How does an antibody grip a surface where a helix lies beside β-strands, and where acidic and basic side chains are mixed with nonpolar ones? Burying nonpolar surface is favourable, but each polar group stripped of water needs a new partner. That is the problem posed by this site on PurS, a subunit of phosphoribosylformylglycinamidine synthase from Chloroflexota.

Target sequence: MELNMQIKANIYISLKPSVSDPQGLTISQSLQQLGFNGINSVRAGKYIEVTIESPSMKYAEDEINQMCEKLLANPIIEHYKFDLIASD

Starting antibody Fv: VH: EVQLQQSGPGLVKPSQTLSLTCAISGDSIRKYRTGWNWIRQSPSRGLEWLGRTILLDEWQNDYAVSVKSRITINPDTSKNQFSLQLNSVTPEDTAVYYCARTRGGSYNEDQRFSEDVWGQGTMVTVSS VL: QAVVTQPASVSGSPGQSITISCTGTSSDVGGYDYISWYQQHPGKAPKLIIYEVSKRASGISYRFSGSKSGNTASLTISGLQAEDEANYYCSSLGDTMSFGGGTKVTVL

A model of the two together, with the target as the first chain:
């Protein structure tokens, strides 16, 4: 039996710079109404934590990358990056 | 906020072993492809990378050729720390020693974010 | 065992632009995109300012920029200010890590 390890992925997803961000624009307007007048821009994104069991860190890296490409991010309009942390 | 806190003696006699420890807070030593380094600095040699420990599929240690025969770097995953042992020191090993986190090798820069973090430095003098 | 070369010193007047070179070989500087620049004030640890040739670290002024051409990486400081007076080191990350000898920047 191969030993599986538990791995935590911290996944950061953001819109590409050229893509419009209606949520960011709304947040910017609201912050200005609250008196924060030095704002040049606001961009919103996602933070997703995924815990998986995997036979290796390399296998987990490939799996998380596939999850991002297929579901967690839209690669046409978003960038993503992630960290992997092994458990004991 | 990620912080690296160094500890260890600042005076070591020639022929003895220099021992330092770097404690990590705000991050995990078990982070994949993250280099946990020891670097030293002296007026005569400037900044000199000594070695690292890094978690790939398994733990891997890489050491500078100049010290490879005398150096050991160990992760202590239960304490979230890593250590430096430098054997058989001479006065030429007198330097400020730093621990540092650096990113490990990666081909996919857009999918991985890593910033360097350095410890505060420990002045180590090798003198009788 | 890569060796990268920096000038020992560079000076400039406030408001000017200066450039620091970091020259290596095609197997270290020219062959990799992992060139970094560090700023070090006296008594302090080195601080990352530029990574991956041209990317600014978090909180680093737009006055700092990096580039690479052939086997030479360059750090440019525009709008030179008194607080920029420090030592600057380039580094190359390949199979191992190596540092340049450092460049002392003096603000006249």
């Amino acid at each position: 039996m191969e030993l599986n390890m538990q791995i935590k992925a911290n996944i950061y997803i953001s819109l590409k710079p050229s893509v419009s961000d209606p949520q960011g624009l709304t947040i910017s307007q609201s912050l200005q109404q609250l008196g924060f007048n030095g704002i040049n821009s606001v961009r919103a994104g996602k933070y997703i934590e995924v815990t998986i069991e995997s036979p290796s860190m390399k296998y987990a890296e490939d799996e998380i990358n596939q999850m991002c490409e297929k579901l967690l991010a839209n690669p046409i309009i978003e960038h993503y990056k992630f960290d992997l942390i092994a458990s004991d | 906020e990620v912080q690296l806190q160094q500890s260890g003696p600042g005076l070591v006699k020639p022929s003895q072993t220099l021992s330092l420890t770097c404690a990590i807070s705000g991050d995990s030593i078990r982070k994949y492809r993250t280099g946990w380094n020891w670097i030293r600095q002296s007026p005569s040699r400037g900044l000199e990378w000594l070695g690292r420990t890094i978690l790939l599929d398994e733990w891997q240690n890489d050491y500078a050729v100049s010290v490879k025969s005398r150096i050991t770097i160990n992760p202590d995953t239960s304490k979230n720390q890593f250590s430096l042992q430098l054997n058989s020191v001479t006065p030429e090993d007198t330097a400020v020693y730093y621990c540092a986190r650096t990113r490990g090798g990666s081909y996919n820069e857009d999918q991985r974010f890593s910033e360097d973090v350095w410890g505060q430095g420990t002045m180590v003098t090798v003198s009788s | 065992q890569a060796v990268v070369t920096q000038p020992a010193s560079v000076s400039g007047s406030p408001g000017q632009s200066i450039t620091i070179s970091c020259t290596g070989t095609s197997s270290d500087v020219g062959g990799y995109d992992y060139i970094s620049w560090y700023q070090q004030h006296p008594g302090k640890a080195p601080k990352l300012i530029i990574y991956e040739v041209s990317k600014r670290a978090s909180g680093i002024s737009y006055r700092f920029s990096g580039s690479k051409s052939g086997n030479t990486a360059s750090l440019t400081i525009s709008g030179l200010q008194a607080e920029d007076e420090a030592n600057y080191y380039c580094s190359s990350l390949g199979d191992t890590m190596s540092f340049g000898g450092g460049t002392k920047v003096t603000v006249l």

All structures and outcomes here come from computed models of the interface rather than from measurement. Numbering runs sequentially along each chain, not by an antibody scheme. Each trial mutates the parent sequence, meaning the best design so far.

At the start, heavy-chain CDR-H1 supplies most of the contact. Its Y32 rests against target M57, E61 and L84, while its R30, K31 and R33 form salt bridges with target D88, D83 and E61, respectively.

Trial 1. Is the antibody predicted to bind the target better with heavy-chain L56→I, D57→G and N108→I?

Result: No, far worse. In the parent sequence, heavy-chain D57 hydrogen-bonds to the backbone of target K58, L56 grazes target M57, and N108 has no steady contact. Glycine cannot supply that side-chain bond, but the variant cannot be placed reliably on the target, so the cause is uncertain.

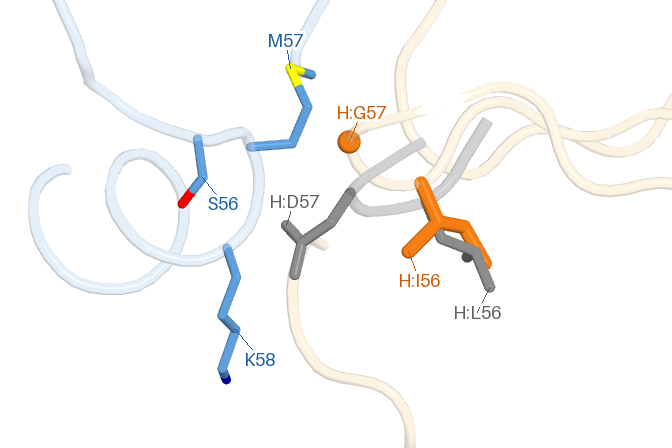
Heavy-chain D57→G and L56→I are laid onto the parent's pose near target S56, M57 and K58, with old side chains gray, new ones orange and target residues blue. The close-ups each come from a single predicted structure, whose polar contacts are dashed; some don't hold up in repeat predictions, and the text doesn't count them.

Trial 2. In the computational model, do heavy-chain K31→D and D57→N tighten or loosen the complex?

Result: They loosen it greatly, leaving no trustworthy pose. Heavy-chain K31 pairs with target D83 in the parent sequence, so an aspartate there plausibly turns attraction into repulsion. The share due to D57→N cannot be separated out.

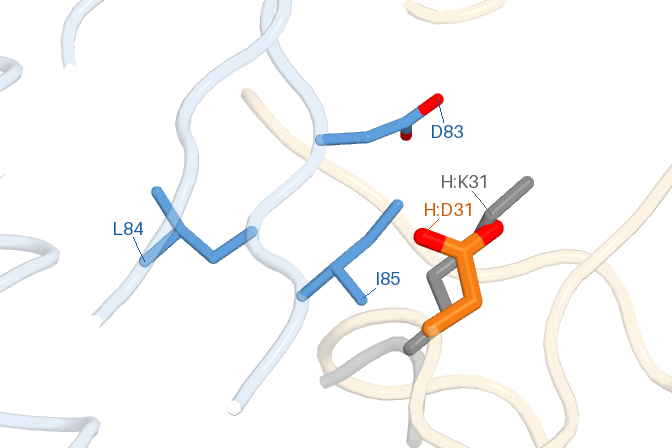
Heavy-chain K31→D is laid onto the parent's pose near target D83, L84 and I85.

Trial 3. How is a variant with heavy-chain Q111→A, R112→V and F113→Y expected to fare against the target, compared with the parent sequence?

Result: About equally. None of these CDR-H3 positions steadily touches the target before or after. Heavy-chain Y32 loses its packing against target E61 at no evident cost, and the parent sequence stays.

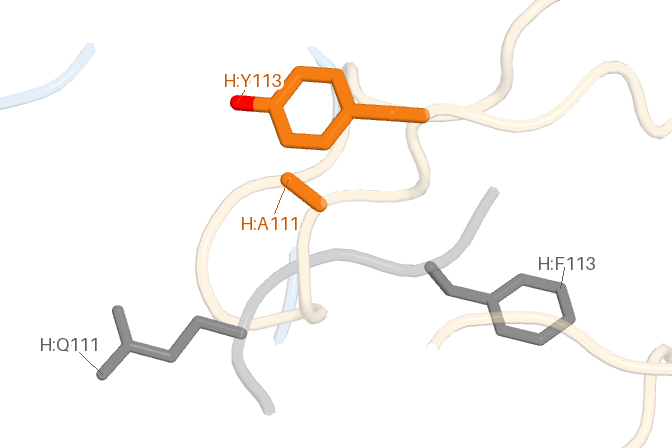
Heavy-chain Q111→A and F113→Y are shown with the old binder laid onto the new pose and no target residue in range.

Trial 4. Would heavy-chain S28→Y, Y32→W and R33→K be worth keeping for binding?

Result: Not especially; predicted binding barely changes. Heavy-chain position 28 still lies against target I85, and W32 keeps the tyrosine's contacts while adding target K58. However, heavy-chain K33 lacks the arginine's salt bridge to target E61, and heavy-chain D57 loses its hydrogen bond. Gains and losses may cancel, and the mutations are set aside.

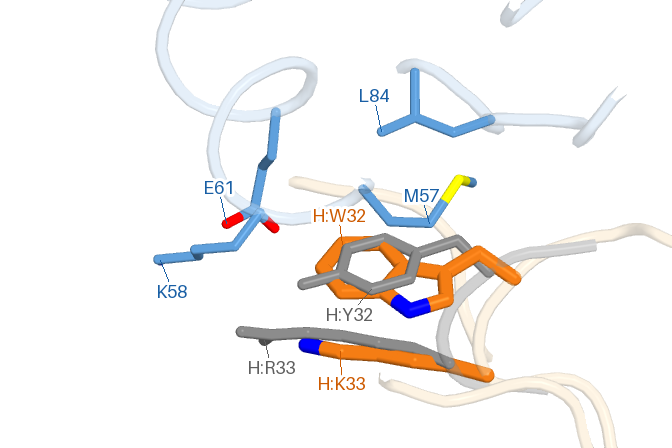
Heavy-chain Y32→W and R33→K are shown with target M57, K58, E61 and L84.

Trial 5. What do you predict heavy-chain G105→W, N108→D and E109→G do to complex formation?

Result: Complex formation is predicted to be strongly favoured. These CDR-H3 positions, previously without steady contact, now engage the target's strands. Heavy-chain W105 lies across target Y12, K81 and D83, and heavy-chain D108 meets target K81. Heavy-chain G109 and S106 form backbone-to-backbone hydrogen bonds with target Y80 and F82, respectively. Surface buried by the broad indole ring and strand-like backbone pairing probably both help. All three mutations enter the parent sequence.

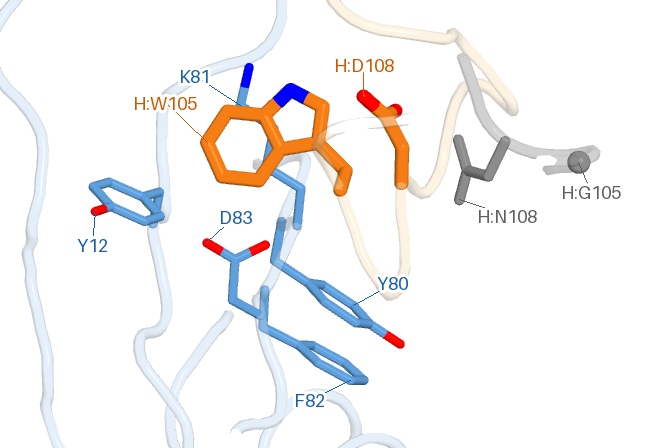
Heavy-chain G105→W and N108→D are shown with target Y12 and Y80 through D83, the old binder laid onto the new pose.

Trial 6. Do heavy-chain S106→V, Q111→A and R112→V enhance binding?

Result: Yes, they enhance predicted binding. Heavy-chain V106 keeps the backbone bond to target F82 and trades serine's contacts with target D83 and L84 for packing against E61 and F82, spanning helix and strand. Heavy-chain R103 gains a salt bridge to target D83, W105 reaches target F82, and Y107 leaves target Y80 and F82 to hydrogen-bond with H79. Heavy-chain positions 111 and 112 still make no steady contact, so V106 is the likeliest contributor, though it is not tested alone. All three mutations are carried forward.

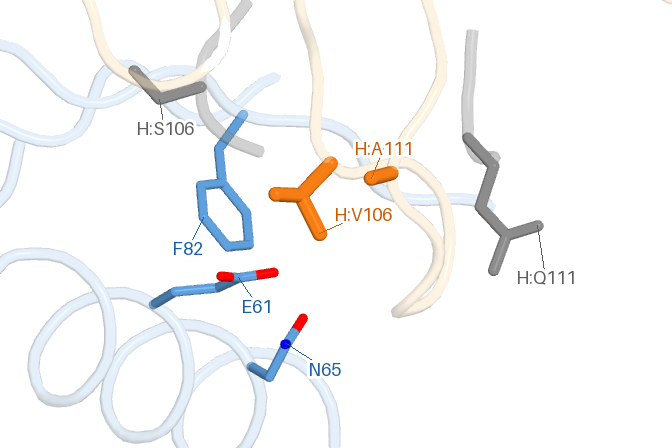
Heavy-chain S106→V and Q111→A are shown with target E61, N65 and F82, the old binder laid onto the new pose.

Trial 7. Is the antibody predicted to bind better with heavy-chain G35→L and L56→K plus light-chain D33→N?

Result: No, far worse, and no dependable pose emerges. Of the original residues, only heavy-chain L56 even brushes the target, at M57, so contacts do not explain the loss. A leucine replacing glycine might crowd the antibody's own structure.

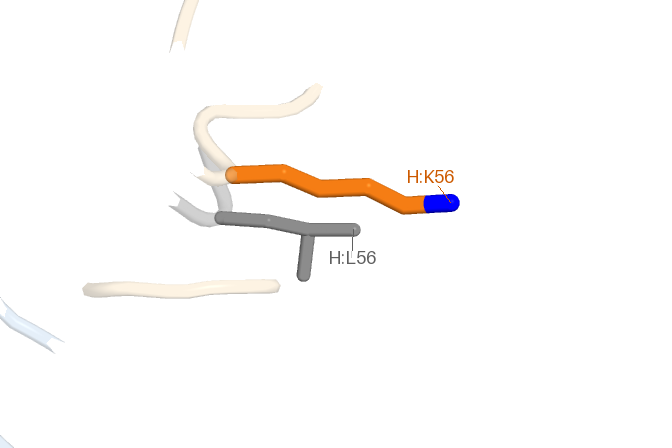
Heavy-chain L56→K is shown with no target residue close enough to draw.

Trial 8. In the model, do heavy-chain W105→G and V106→S tighten or loosen the complex?

Result: They loosen it greatly. Packing that stretched from target Y12 to E61 dwindles to glancing contact with F82 and D83, and heavy-chain position 106 loses its backbone bond. This suggests that the two nonpolar side chains together anchor the loop.

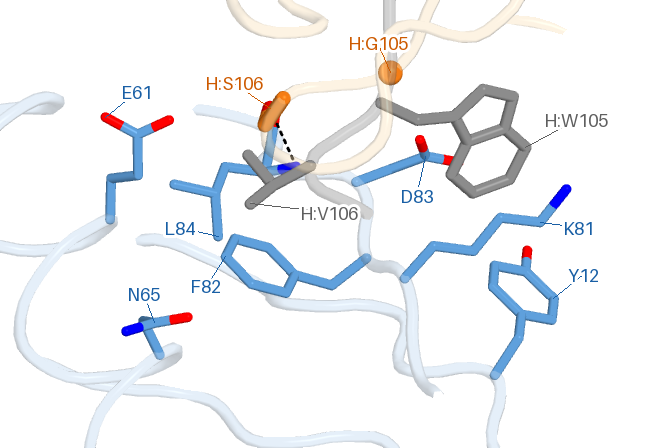
Heavy-chain W105→G and V106→S are shown with target Y12, E61, N65 and K81 through L84.

Trial 9. How is a variant with heavy-chain R33→M, L56→I and V106→A expected to fare relative to the parent sequence?

Result: It fares far worse, with no convincing placement on the target. Methionine cannot reproduce arginine's salt bridge to target E61, and alanine offers less surface than valine to target E61 and F82. Either loss could matter, as could L56→I.

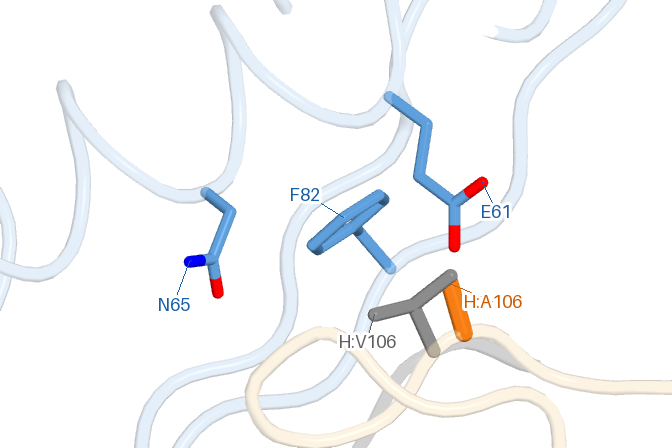
Heavy-chain V106→A is shown with target E61, N65 and F82.

Trial 10. Would heavy-chain W105→G, V106→S and D108→N be worth adopting?

Result: No, predicted binding declines sharply. The pose shifts and all three positions lose steady contact, including the hydrogen bonds from heavy-chain D108 to target H79 and Y80. Heavy-chain R103 also parts from target D83, which suggests that the loop's contacts depend on one another.

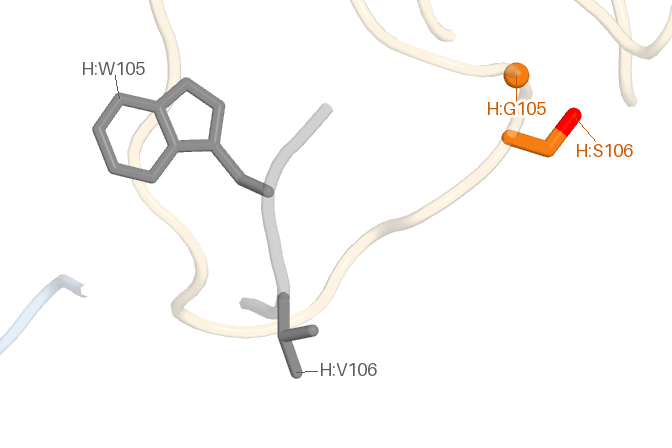
Heavy-chain W105→G and V106→S are shown with the old binder laid onto the new pose and no target residue in range.

Trial 11. What do you predict heavy-chain S28→R, Y107→F and D108→S do to complex formation?

Result: It is predicted to be strongly disfavoured. In the parent sequence, heavy-chain Y107 and D108 both hydrogen-bond to target H79, while heavy-chain S28 only skims target I85. Removing the tyrosine hydroxyl and the carboxylate may undo that network, but there is no reliable pose to confirm it.

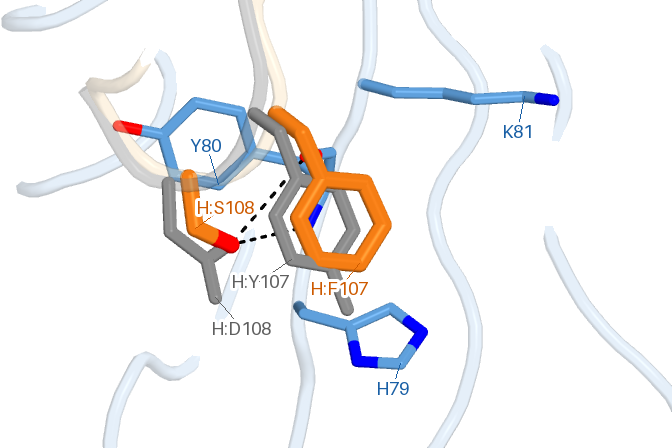
Heavy-chain Y107→F and D108→S are shown with target H79, Y80 and K81.

Trial 12. Do heavy-chain D110→Q and light-chain D33→N enhance binding?

Result: Yes, they enhance modelled binding. Neither position steadily touches the target before or after, so contacts offer no explanation. Shedding two negative charges may suit a target that is acidic overall. Both mutations are carried forward, and the outcome hints that the heavy-chain mutations are behind the loss in trial 7.

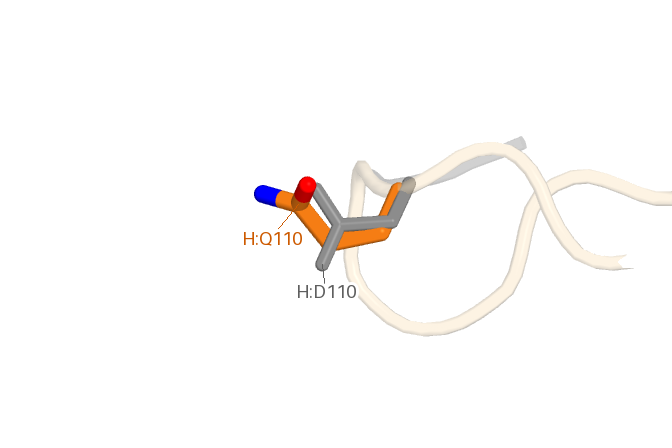
Heavy-chain D110→Q is shown with no target residue close enough to draw.

Trial 13. Is the antibody predicted to bind better with heavy-chain W105→D and V106→I?

Result: No, far worse. Isoleucine keeps valine's contacts, but aspartate retains only the packing against target K81 and puts a negative charge near target D83. Salt bridges from heavy-chain R103 to target D83 and from light-chain E52 to target K81 also disappear. Lost ring surface and charge repulsion are the likely causes.

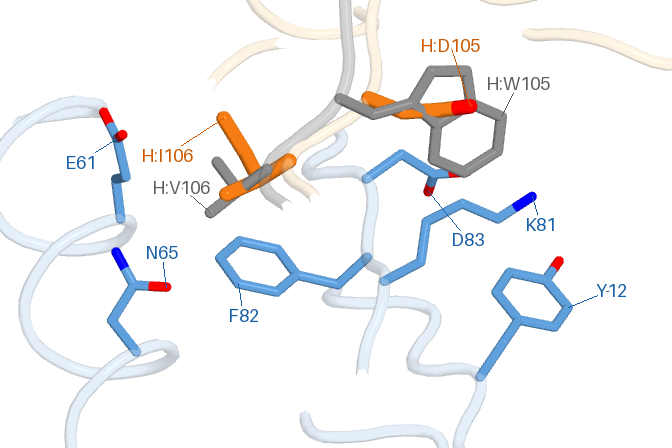
Heavy-chain W105→D and V106→I are shown with target Y12, E61, N65 and K81 through D83.

Trial 14. In the model, do heavy-chain W105→G and D108→N tighten or loosen the complex?

Result: They loosen it greatly. Glycine scarcely reaches target F82 and D83, while asparagine keeps the bonds to the backbone of target Y80 but lets go of H79. Heavy-chain V106 is still present, so it apparently cannot make up for these combined losses.

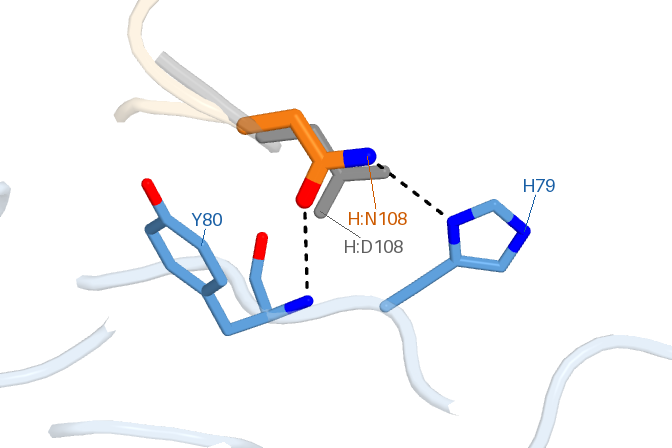
Heavy-chain D108→N is shown with target H79 and Y80.

Trial 15. How is a variant with heavy-chain Y32→D and Y107→P plus light-chain Y34→L expected to fare relative to the parent sequence?

Result: It fares far worse, and its position on the target is unresolved. Aspartate would remove the ring lying against target M57 and L84 and bring an acid near target E61. Proline would forfeit the hydrogen bond to target H79 and might distort CDR-H3. Light-chain Y34 only grazes target K81, but none of the mutations can be singled out.

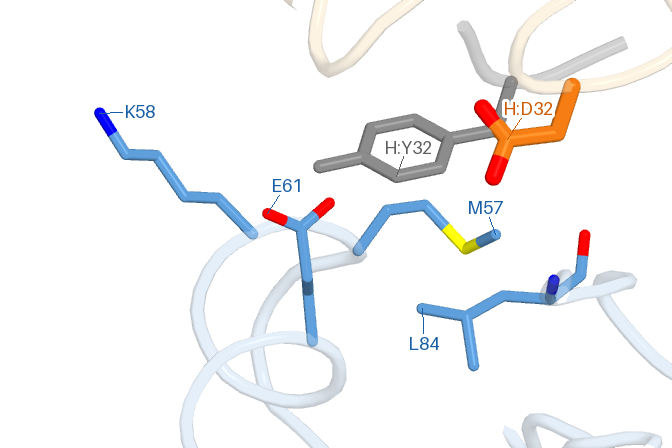
Heavy-chain Y32→D is laid onto the parent's pose near target M57, K58, E61 and L84.

Trial 16. Would heavy-chain R103→K, G104→V and V106→I be worth keeping?

Result: Not especially; computed binding barely changes. Lysine preserves the salt bridge to target D83, heavy-chain position 104 remains marginal, and isoleucine fits against target E61 and F82 as valine does. The bonds from heavy-chain Y107 to target H79 and from light-chain E52 to target K81 vanish, so neither seems essential, though new contacts from heavy-chain S28 and R30 may compensate. The parent sequence stays.

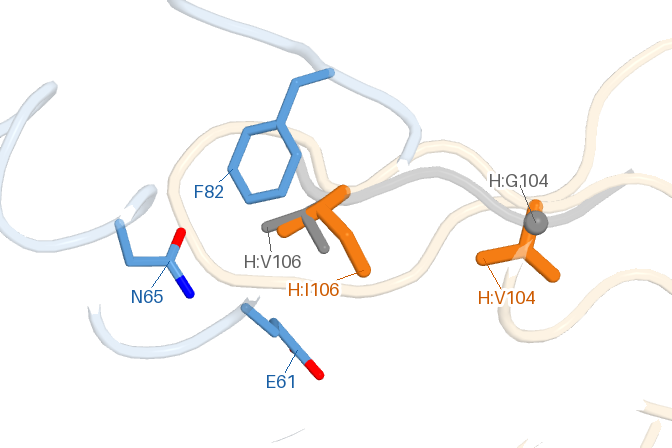
Heavy-chain G104→V and V106→I are shown with target E61, N65 and F82.

Trial 17. What do you predict heavy-chain Y32→F and R103→K do to complex formation?

Result: It is predicted to be disfavoured. Lysine again pairs with target D83, and phenylalanine keeps the ring packing but loses tyrosine's hydrogen bond to target E61. The missing hydroxyl is a plausible cause, though it is not isolated. Tryptophan is tolerated here in trial 4, but that earlier parent has no such bond to lose.

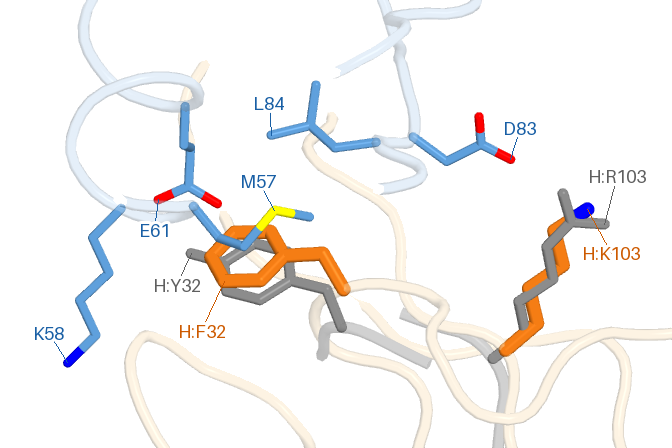
Heavy-chain Y32→F and R103→K are shown with target M57, K58, E61, D83 and L84.

The best design overall comes from trial 12. It has a confidently modelled interface and is predicted to bind far better than the start. It carries heavy-chain G105→W, S106→V, N108→D, E109→G, D110→Q, Q111→A and R112→V, plus light-chain D33→N.

Final sequence: VH: EVQLQQSGPGLVKPSQTLSLTCAISGDSIRKYRTGWNWIRQSPSRGLEWLGRTILLDEWQNDYAVSVKSRITINPDTSKNQFSLQLNSVTPEDTAVYYCARTRGWVYDGQAVFSEDVWGQGTMVTVSS VL: QAVVTQPASVSGSPGQSITISCTGTSSDVGGYNYISWYQQHPGKAPKLIIYEVSKRASGISYRFSGSKSGNTASLTISGLQAEDEANYYCSSLGDTMSFGGGTKVTVL

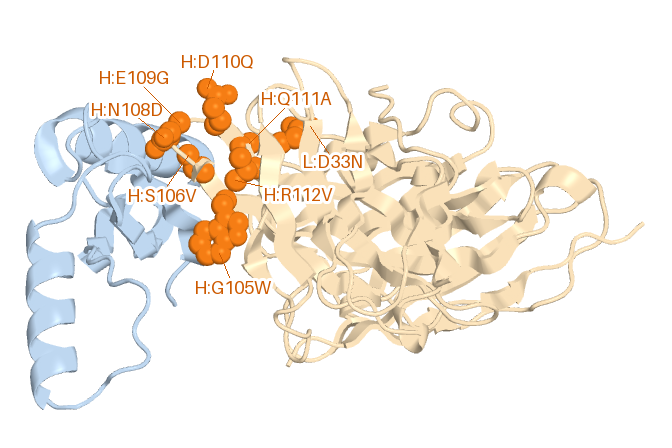
The final complex is shown with the target pale blue, the binder pale orange and side chains that differ from the start as orange spheres.

What does this target want from a binder? The predictions favour a heavy-chain CDR-H3 that pairs its backbone with target Y80 and F82. That loop does best with a large aromatic at 105 over target Y12 and K81 through D83, a branched nonpolar residue at 106 between target E61 and F82, and a positive charge at 103 facing target D83. Heavy-chain Y107, D108 and G109 continue the contact along target H79 and Y80. On the helix side, the models favour heavy-chain tyrosine at 32 and arginine at 33 against target E61, with aspartate at 57 near the backbone of target K58. Less negative charge just outside the interface may also help.

The predictions argue against shrinking heavy-chain 105 or 106 and against acids at heavy-chain 31, 32 or 105, where they would face target carboxylates. Heavy-chain L56 is also best left alone, since every variant that changes it fares far worse. Because each trial combines mutations, these preferences for individual positions remain inferences.